# Reading a Minibinder Interface Through Its Mutants

The target is a histidine triad (HIT) family protein from Myceligenerans.

Target sequence: MVRTTETSTANSGEMSADCLFCKIVAGEVPVEMVAESGSAVAFKDIDPKAPVHVLVVPREHHADVSALAGTSPETLADVIALADQVASDLADGQYRLICNVGPKAGQTIFHAHAHVLAGTQLTGF

Starting binder: MDEDDDLQIELIFRGNGEIALLVKYTDEDSIEVIRYRSPSDNGRFIARLMAEALERWRERVERRRQ

Backbone model:
Amino acid sequence: MVRTTETSTANSGEMSADCLFCKIVAGEVPVEMVAESGSAVAFKDIDPKAPVHVLVVPREHHADVSALAGTSPETLADVIALADQVASDLADGQYRLICNVGPKAGQTIFHAHAHVLAGTQLTGF
Amino acid sequence: MDEDDDLQIELIFRGNGEIALLVKYTDEDSIEVIRYRSPSDNGRFIARLMAEALERWRERVERRRQ
Repeated sequence: MVRTTETSTANSGEMSADCLFCKIVAGEVPVEMVAESGSAVAFKDIDPKAPVHVLVVPREHHADVSALAGTSPETLADVIALADQVASDLADGQYRLICNVGPKAGQTIFHAHAHVLAGTQLTGF
Repeated sequence: MDEDDDLQIELIFRGNGEIALLVKYTDEDSIEVIRYRSPSDNGRFIARLMAEALERWRERVERRRQ
């Protein structure tokens, strides 16, 4: 006597439905929108680490950019293109684009996203 | 789940067409640095670079678990 179907579906849907970035994409949580495209949105980070700190996220929920790249390479391309457009508009095309995959790399929201960081010296590597 | 298998990808755009790709592996405390000159309108080019780095990382993680 094993009930597996409802548990799997509910867990998946609840994680996606509880995702802050999914709520932002749906317009349910207000943010300072910067730009959007067919498959991605860009909005300012609430706790910026640089003079320009913008998050670029796919509209579709993927846990991280590794999952995004494996599932929808064209969506990843759109995320990157939007990030580059944001950086052209706000930072003369001089920026860091950072994607963290997993908690030890610094990921805290498990919806794929890229950080656009600009307005500081591009050093430290 | 072994969190030591995590990854950061960082791209640095100098504004002159030069890009540095940094792939930072949490399990080795190591950084792979590769330099490119991007074409104009480069979203697909950059996405391909990232996808290739992520695929190499996924294959590495899978081999360690076997």

Every structure here is a prediction, and every binding outcome is inferred from those predictions rather than measured.

## 1. Mutant L11A+I12D+I46V

Problem: How does L11A+I12D+I46V, shrinking binder side chains in the first strand and the helix, compare with the start?

Solution: It is a far poorer predicted binder. A11 keeps its backbone hydrogen bonding to target L97 but loses the side-chain contact. D12 trades contact with target L122 for a salt bridge to R96, while V46 still meets target I80. The new charge pair may not repay the lost hydrophobic surface.

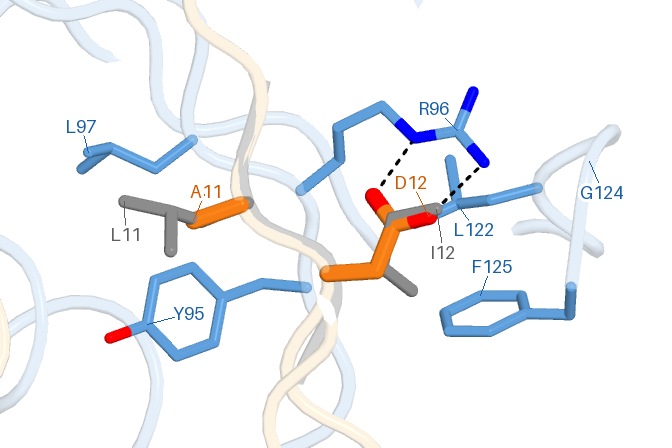
Swaps I12D and L11A near target R96, L97, L122 and F125, with old side chains gray, new ones orange and target residues blue. Each close-up shows one of several predicted models, with close polar atoms joined by dashes; the text goes by what most predictions agree on, which may be fewer bonds.

## 2. Mutant I9L+F13Y+I46P

Problem: What follows from I9L+F13Y+I46P, in the same strand and helix?

Solution: The mutant scores far below the start and cannot be placed reliably on the target. Binder I9 and F13 originally pair through their backbones with target C99 and Y95. Proline lacks the amide hydrogen a helix needs and may disrupt the fold, though no swap is tested alone.

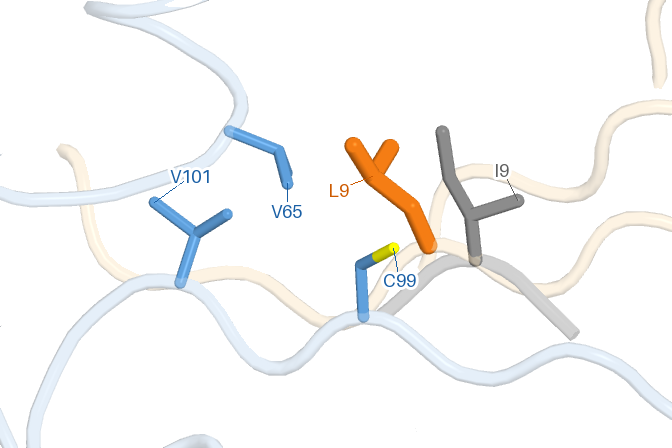
I9L beside target V65, C99 and V101.

## 3. Mutant L11A+W57Y

Problem: What happens in L11A+W57Y, which pairs the strand alanine with a smaller aromatic in the helix?

Solution: Predicted binding is essentially unchanged. A11 again keeps only its backbone pairing with target L97, while Y57 retains target V101 and adds S66. Binder L54 reaches target A69, but binder D4 and R58 lose polar links to target K104 and S66. L11A alone therefore seems unlikely to explain mutant 1, unless Y57 compensates here.

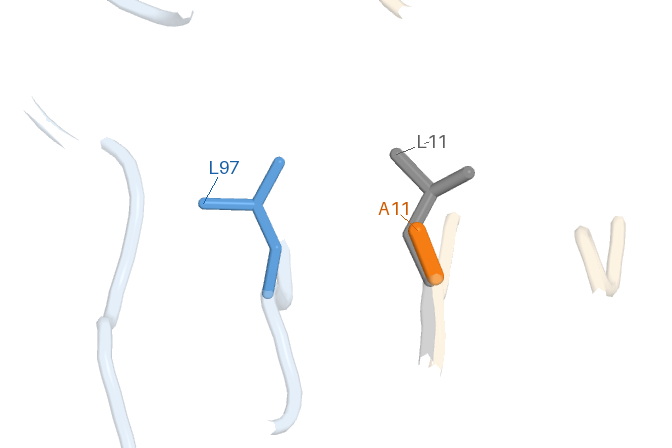
L11A next to target L97.

## 4. Mutant E10S+I46L+A47L

Problem: How does E10S+I46L+A47L fare, with a strand charge removed and leucines placed in the helix?

Solution: It is predicted to bind much worse, and its position is uncertain. Serine cannot reproduce binder E10's salt bridge with target R96. Binder A47 sits against target L76 and A77, where leucine may be too bulky.

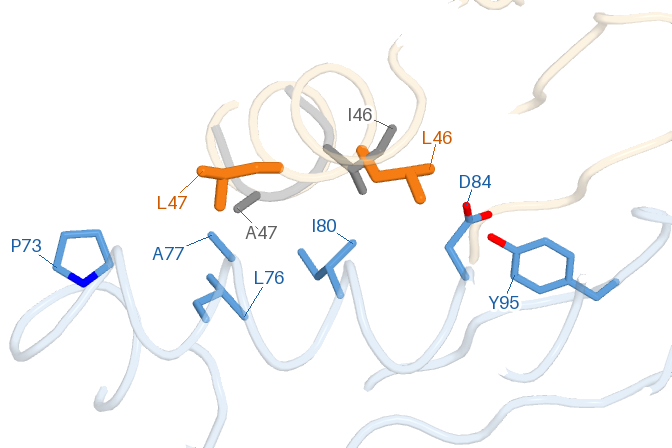
A47L and I46L near target L76, A77 and I80.

## 5. Mutant E3K+D4I+D6Q

Problem: What does E3K+D4I+D6Q do by replacing acidic residues near the binder's N-terminus?

Solution: The modelled interface deteriorates. Neither K3 nor I4 holds a lasting contact, so the salt bridge to target K104 disappears. Q6 stays against target G102 and K104 but loses the hydrogen bond to K104's backbone. An acidic segment plausibly suits this lysine better.

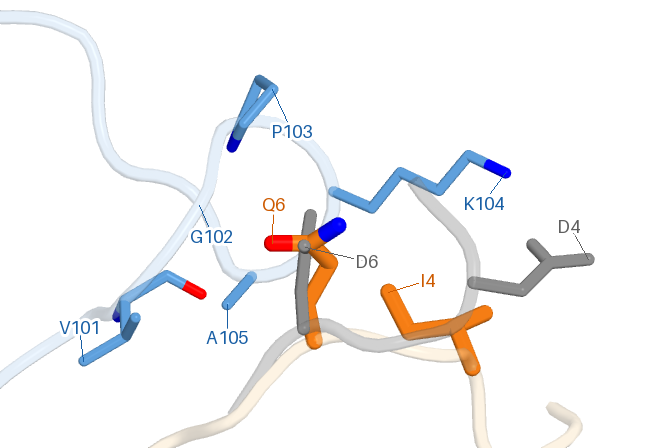
D6Q and D4I beside target V101 through A105.

## 6. Mutant L22Q+A47L+M50P

Problem: Where does L22Q+A47L+M50P, altering the second strand and the helix, stand?

Solution: It scores far below the start, with no dependable binding arrangement. Binder L22 originally touches target F125, and M50 lies against target L76, I80 and C99. Polar glutamine, a bulkier residue 47 and a mid-helix proline could each disturb these nonpolar contacts.

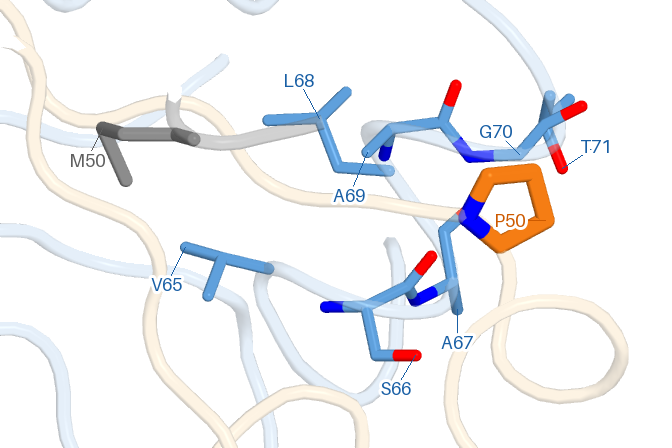
M50P near target V65 through T71, with the mutant overlaid on the earlier design's pose.

## 7. Mutant L11D+R44V

Problem: What comes of L11D+R44V, adding a strand charge and removing a helix charge?

Solution: These swaps are predicted to diminish binding sharply, and the model cannot settle on a placement. Aspartate is a poor chemical match for target L97, which binder L11 contacts. Valine also cannot supply binder R44's salt bridge to target E74.

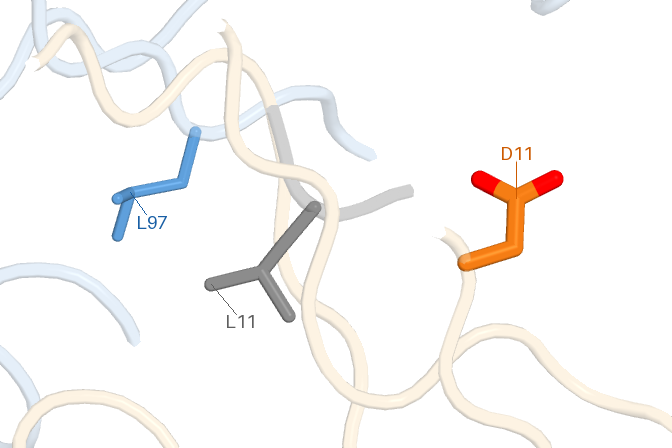
L11D beside target L97, with the mutant overlaid on the earlier design's pose.

## 8. Mutant I9A+G43Q

Problem: How does I9A+G43Q behave, with one side chain trimmed and another introduced?

Solution: It is a much poorer predicted binder whose docking is unresolved. Binder I9 pairs with target C99 through its backbone, so its side chain may chiefly support the binder's fold. G43 only grazes target A77, I80 and A81, where a long polar glutamine may fit badly.

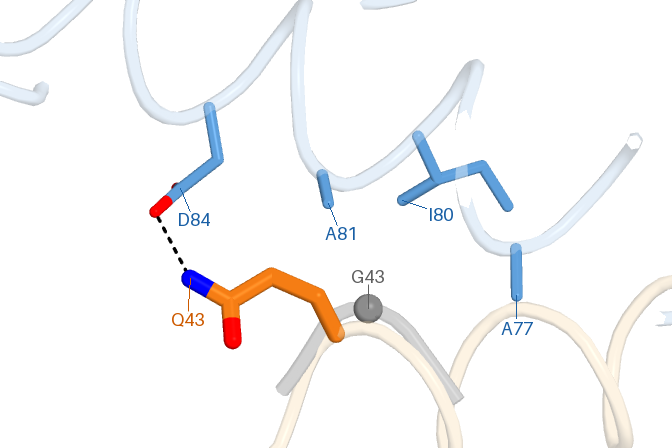
G43Q facing target A77, I80, A81 and D84.

## 9. Mutant E3N+E10D+R58Q

Problem: What is the effect of E3N+E10D+R58Q, which shortens polar side chains along the binder?

Solution: The modelled interface deteriorates greatly. D10 keeps target R96 and I98 but no longer reaches F125, and N3 gives up a marginal touch with target K104. Q58 still hydrogen-bonds to target S66. These modest differences do not explain so large a drop.

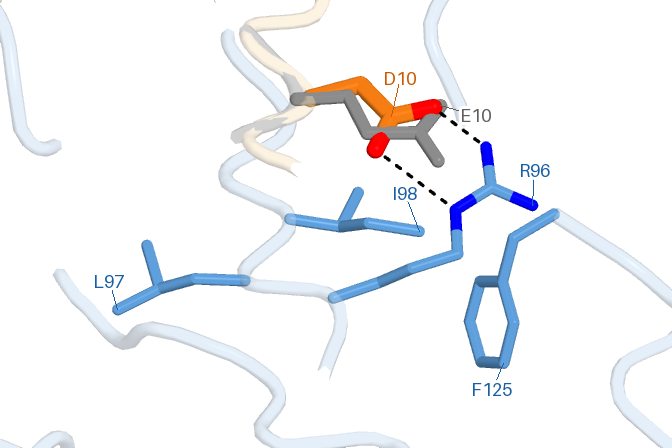
E10D near target R96, I98 and F125.

## 10. Mutant E3D+D6L+M50L

Problem: How does E3D+D6L+M50L compare, with leucine in both strand and helix?

Solution: Its predicted binding is far worse. D3 makes no stable contact, L6 retains only target V101, and L50 keeps target L76 and I80 without C99. Although binder L7 gains target K104 and A105, the D4 salt bridge and D6 hydrogen bond to K104 vanish, suggesting again that this region prefers polar partners.

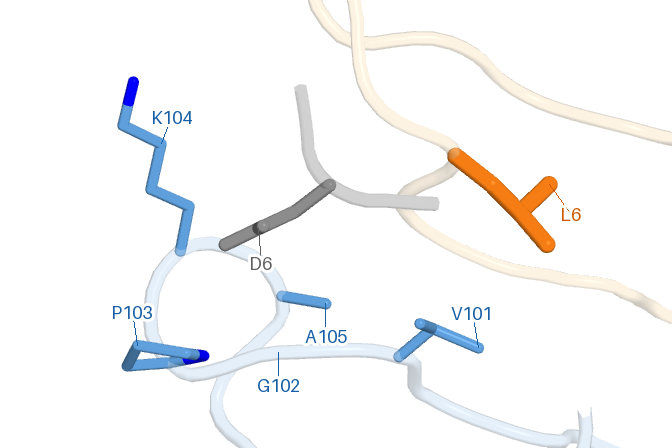
D6L beside target V101 through A105.

## 11. Mutant L7V+G43P

Problem: What results from L7V+G43P, with valine in the first strand and proline early in the helix?

Solution: The modelled interface improves, and this mutant becomes the running best. V7 keeps backbone pairing with target V101 and adds side-chain contact. P43 settles against target A77, I80 and A81, which glycine only grazed. Valine suits strands and proline is tolerated near helix starts, so either may help, despite binder D41 now approaching the like-charged target D84.

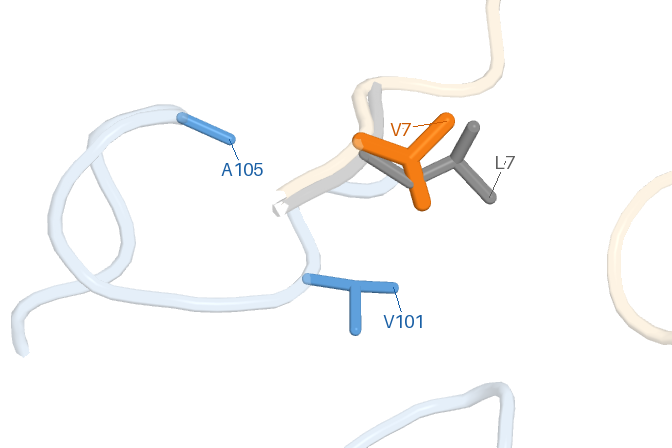
L7V beside target V101 and A105.

## 12. Mutant R14L+L22T

Problem: Added to the running best, what does R14L+L22T do in a loop and the second strand?

Solution: It is predicted to bind worse. L14 touches target F125 just as arginine did, and binder position 22 has no persistent target contact before or after. Binder I12 even gains target R96, so the contacts leave this decline unexplained.

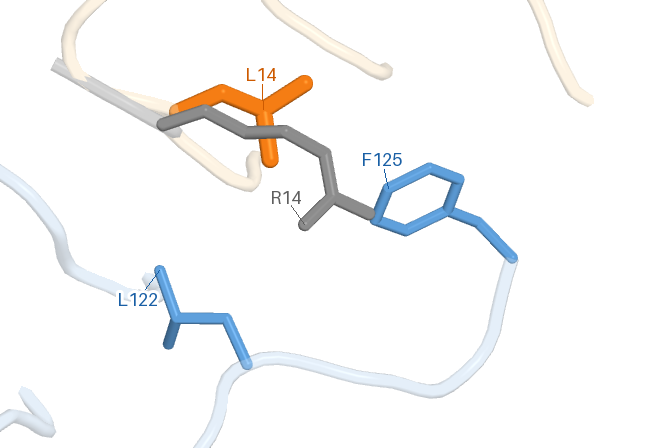
R14L near target L122 and F125.

## 13. Mutant F13I+V33T+D41N

Problem: How does F13I+V33T+D41N, spread over two strands and a loop, compare with the running best?

Solution: It scores about level and is not kept. I13 preserves backbone and side-chain contact with target Y95 but loses L97, and T33 makes no lasting target contact. N41 removes the like-charge pairing with target D84. Any benefit may be offset elsewhere, as binder A47 loses target L76 and replaces M50 against target I80.

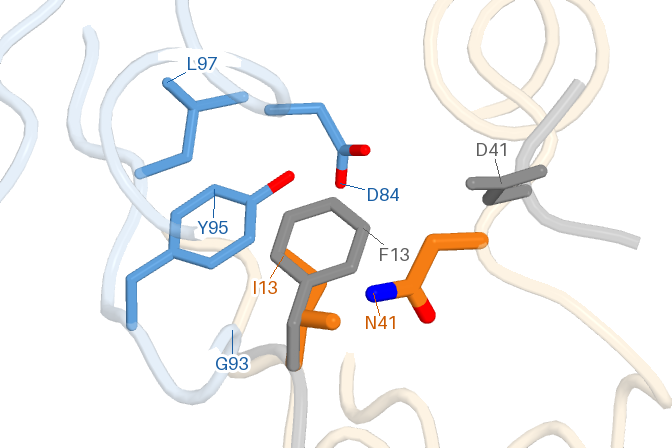
F13I and D41N near target D84, G93, Y95 and L97.

## 14. Mutant D6F+P43K+R58W

Problem: What happens with the larger side chains of D6F+P43K+R58W?

Solution: The mutant scores below the running best. F6 lies against target K104 and A105 without aspartate's hydrogen bond, while binder T26 loses both residues. K43 forms a salt bridge with target D84 but leaves A77 and I80. W58 merely brushes target S66, to which arginine hydrogen-bonded.

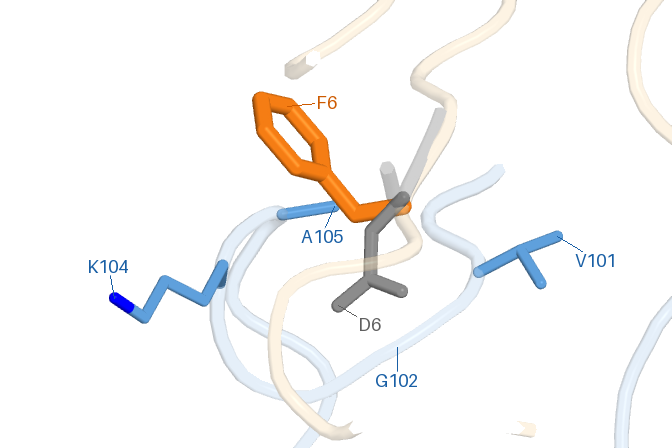
D6F near target V101, G102, K104 and A105, with the old binder overlaid on the new pose.

## 15. Mutant D6Y+I9V

Problem: How does D6Y+I9V, confined to the first strand, turn out?

Solution: It is a poorer predicted binder. V9 preserves pairing with target C99, and binder R44 regains its salt bridge to target E74. Y6 meets target G102, K104 and A105 but lacks aspartate's hydrogen bond. Binder T26 again loses K104 and A105, suggesting that an aromatic at position 6 displaces it.

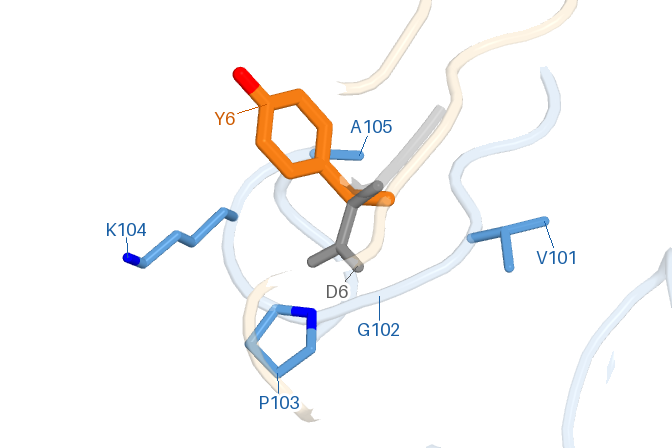
D6Y beside target V101 through A105.

## 16. Mutant T26V+D27T+V33T

Problem: What does T26V+D27T+V33T bring to the second and third strands and the loop between them?

Solution: It is predicted to boost binding and becomes the running best. V26 keeps threonine's contacts with target K104 and A105, offering a nonpolar surface that may suit alanine and lysine's hydrocarbon stem. T27 newly skims K104, while T33 has no steady target partner. Elsewhere, binder I12 gains target R96, M50 loses target C99, and D41 no longer crowds target D84. The gain cannot be assigned to one swap.

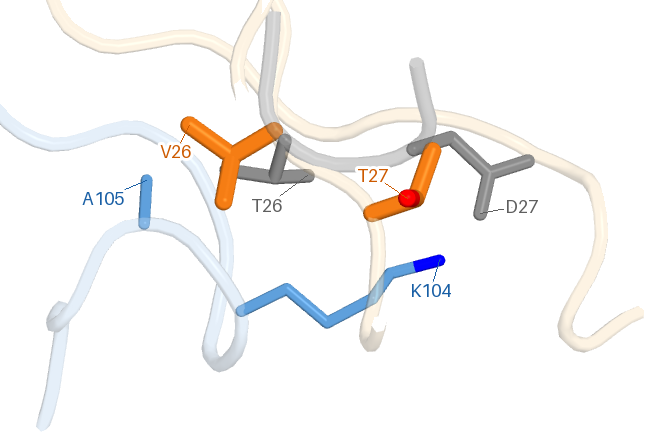
T26V and D27T beside target K104 and A105.

## 17. Mutant D4E+P43A+R58A

Problem: How does D4E+P43A+R58A fare, lengthening a loop acid and placing alanines in the helix?

Solution: It scores far below the running best. E4 loses the hydrogen bond that D4's backbone makes to target K104, and A58 cannot hydrogen-bond to target S66 as arginine does. A43 retains target I80 and A81. The lost polar links may contribute, though mutant 3 tolerates related losses.

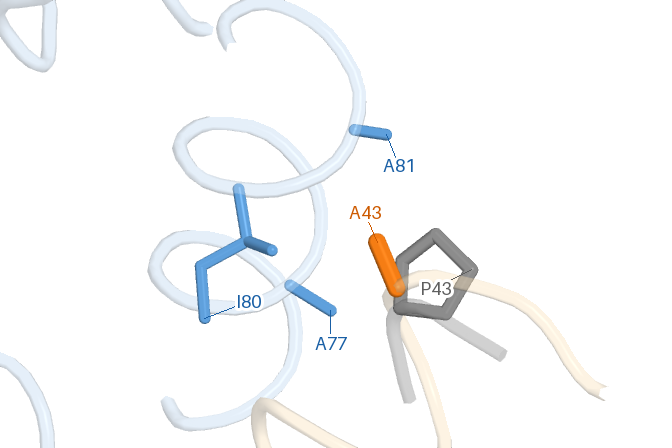
P43A facing target A77, I80 and A81.

## 18. Mutant F13V+G15A+M50I

Problem: What is the outcome of F13V+G15A+M50I, spanning strand, loop and helix?

Solution: Predicted binding holds roughly steady, and the running best stays. V13 keeps both kinds of contact with target Y95, and A15 gains packing and a backbone hydrogen bond with target Q94. Those gains may balance I50 losing target I80 and binder I12 losing target R96.

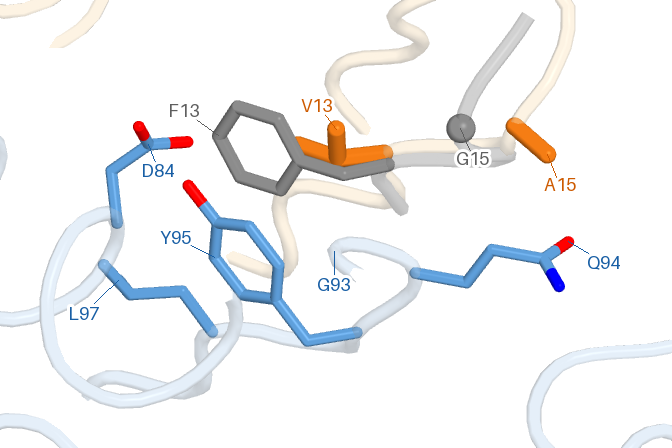
F13V and G15A near target G93, Q94, Y95 and L97.

## What the predictions favor

The overall best is mutant 16, carrying L7V+G43P+T26V+D27T+V33T. It is a far better predicted binder than the start, with a confidently modelled interface.

Final binder: MDEDDDVQIELIFRGNGEIALLVKYVTEDSIETIRYRSPSDNPRFIARLMAEALERWRERVERRRQ

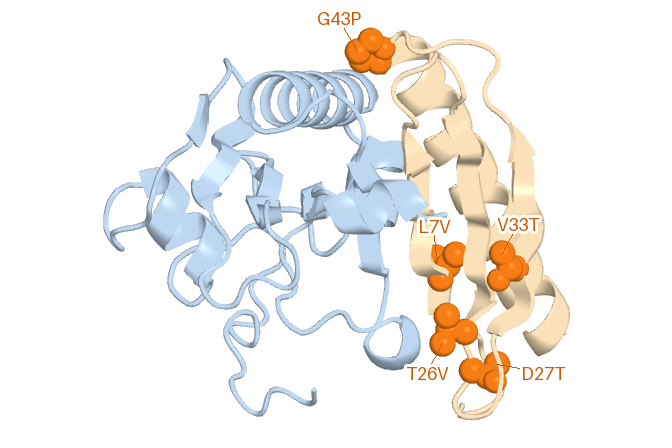
The final complex, with the target pale blue, the binder pale orange and side chains that differ from the start as orange spheres.

The predictions favor a binder strand whose positions 7, 9, 11 and 13 pair through their backbones with target V101, C99, L97 and Y95. Nonpolar side chains suit these positions, and 13 need not be aromatic. Between them, binder Q8 hydrogen-bonds to target N100, while E10 and I12 engage target R96.

Around target K104, the favored arrangement is binder D4 and D6 with a compact V26. Along the helix, it is small P43 and A47 with hydrophobic I46 and M50 against target L76, A77, I80 and A81. Binder L54 covers target V65 and S66, an aromatic at 57 meets target V101, and R44 and R58 supply polar links to target E74 and S66.

Since the swaps come in groups, the cautions are inferences: avoid replacing D6, putting charge at 11 or 12, adding bulk at 43 or 47, or placing proline deeper in the helix.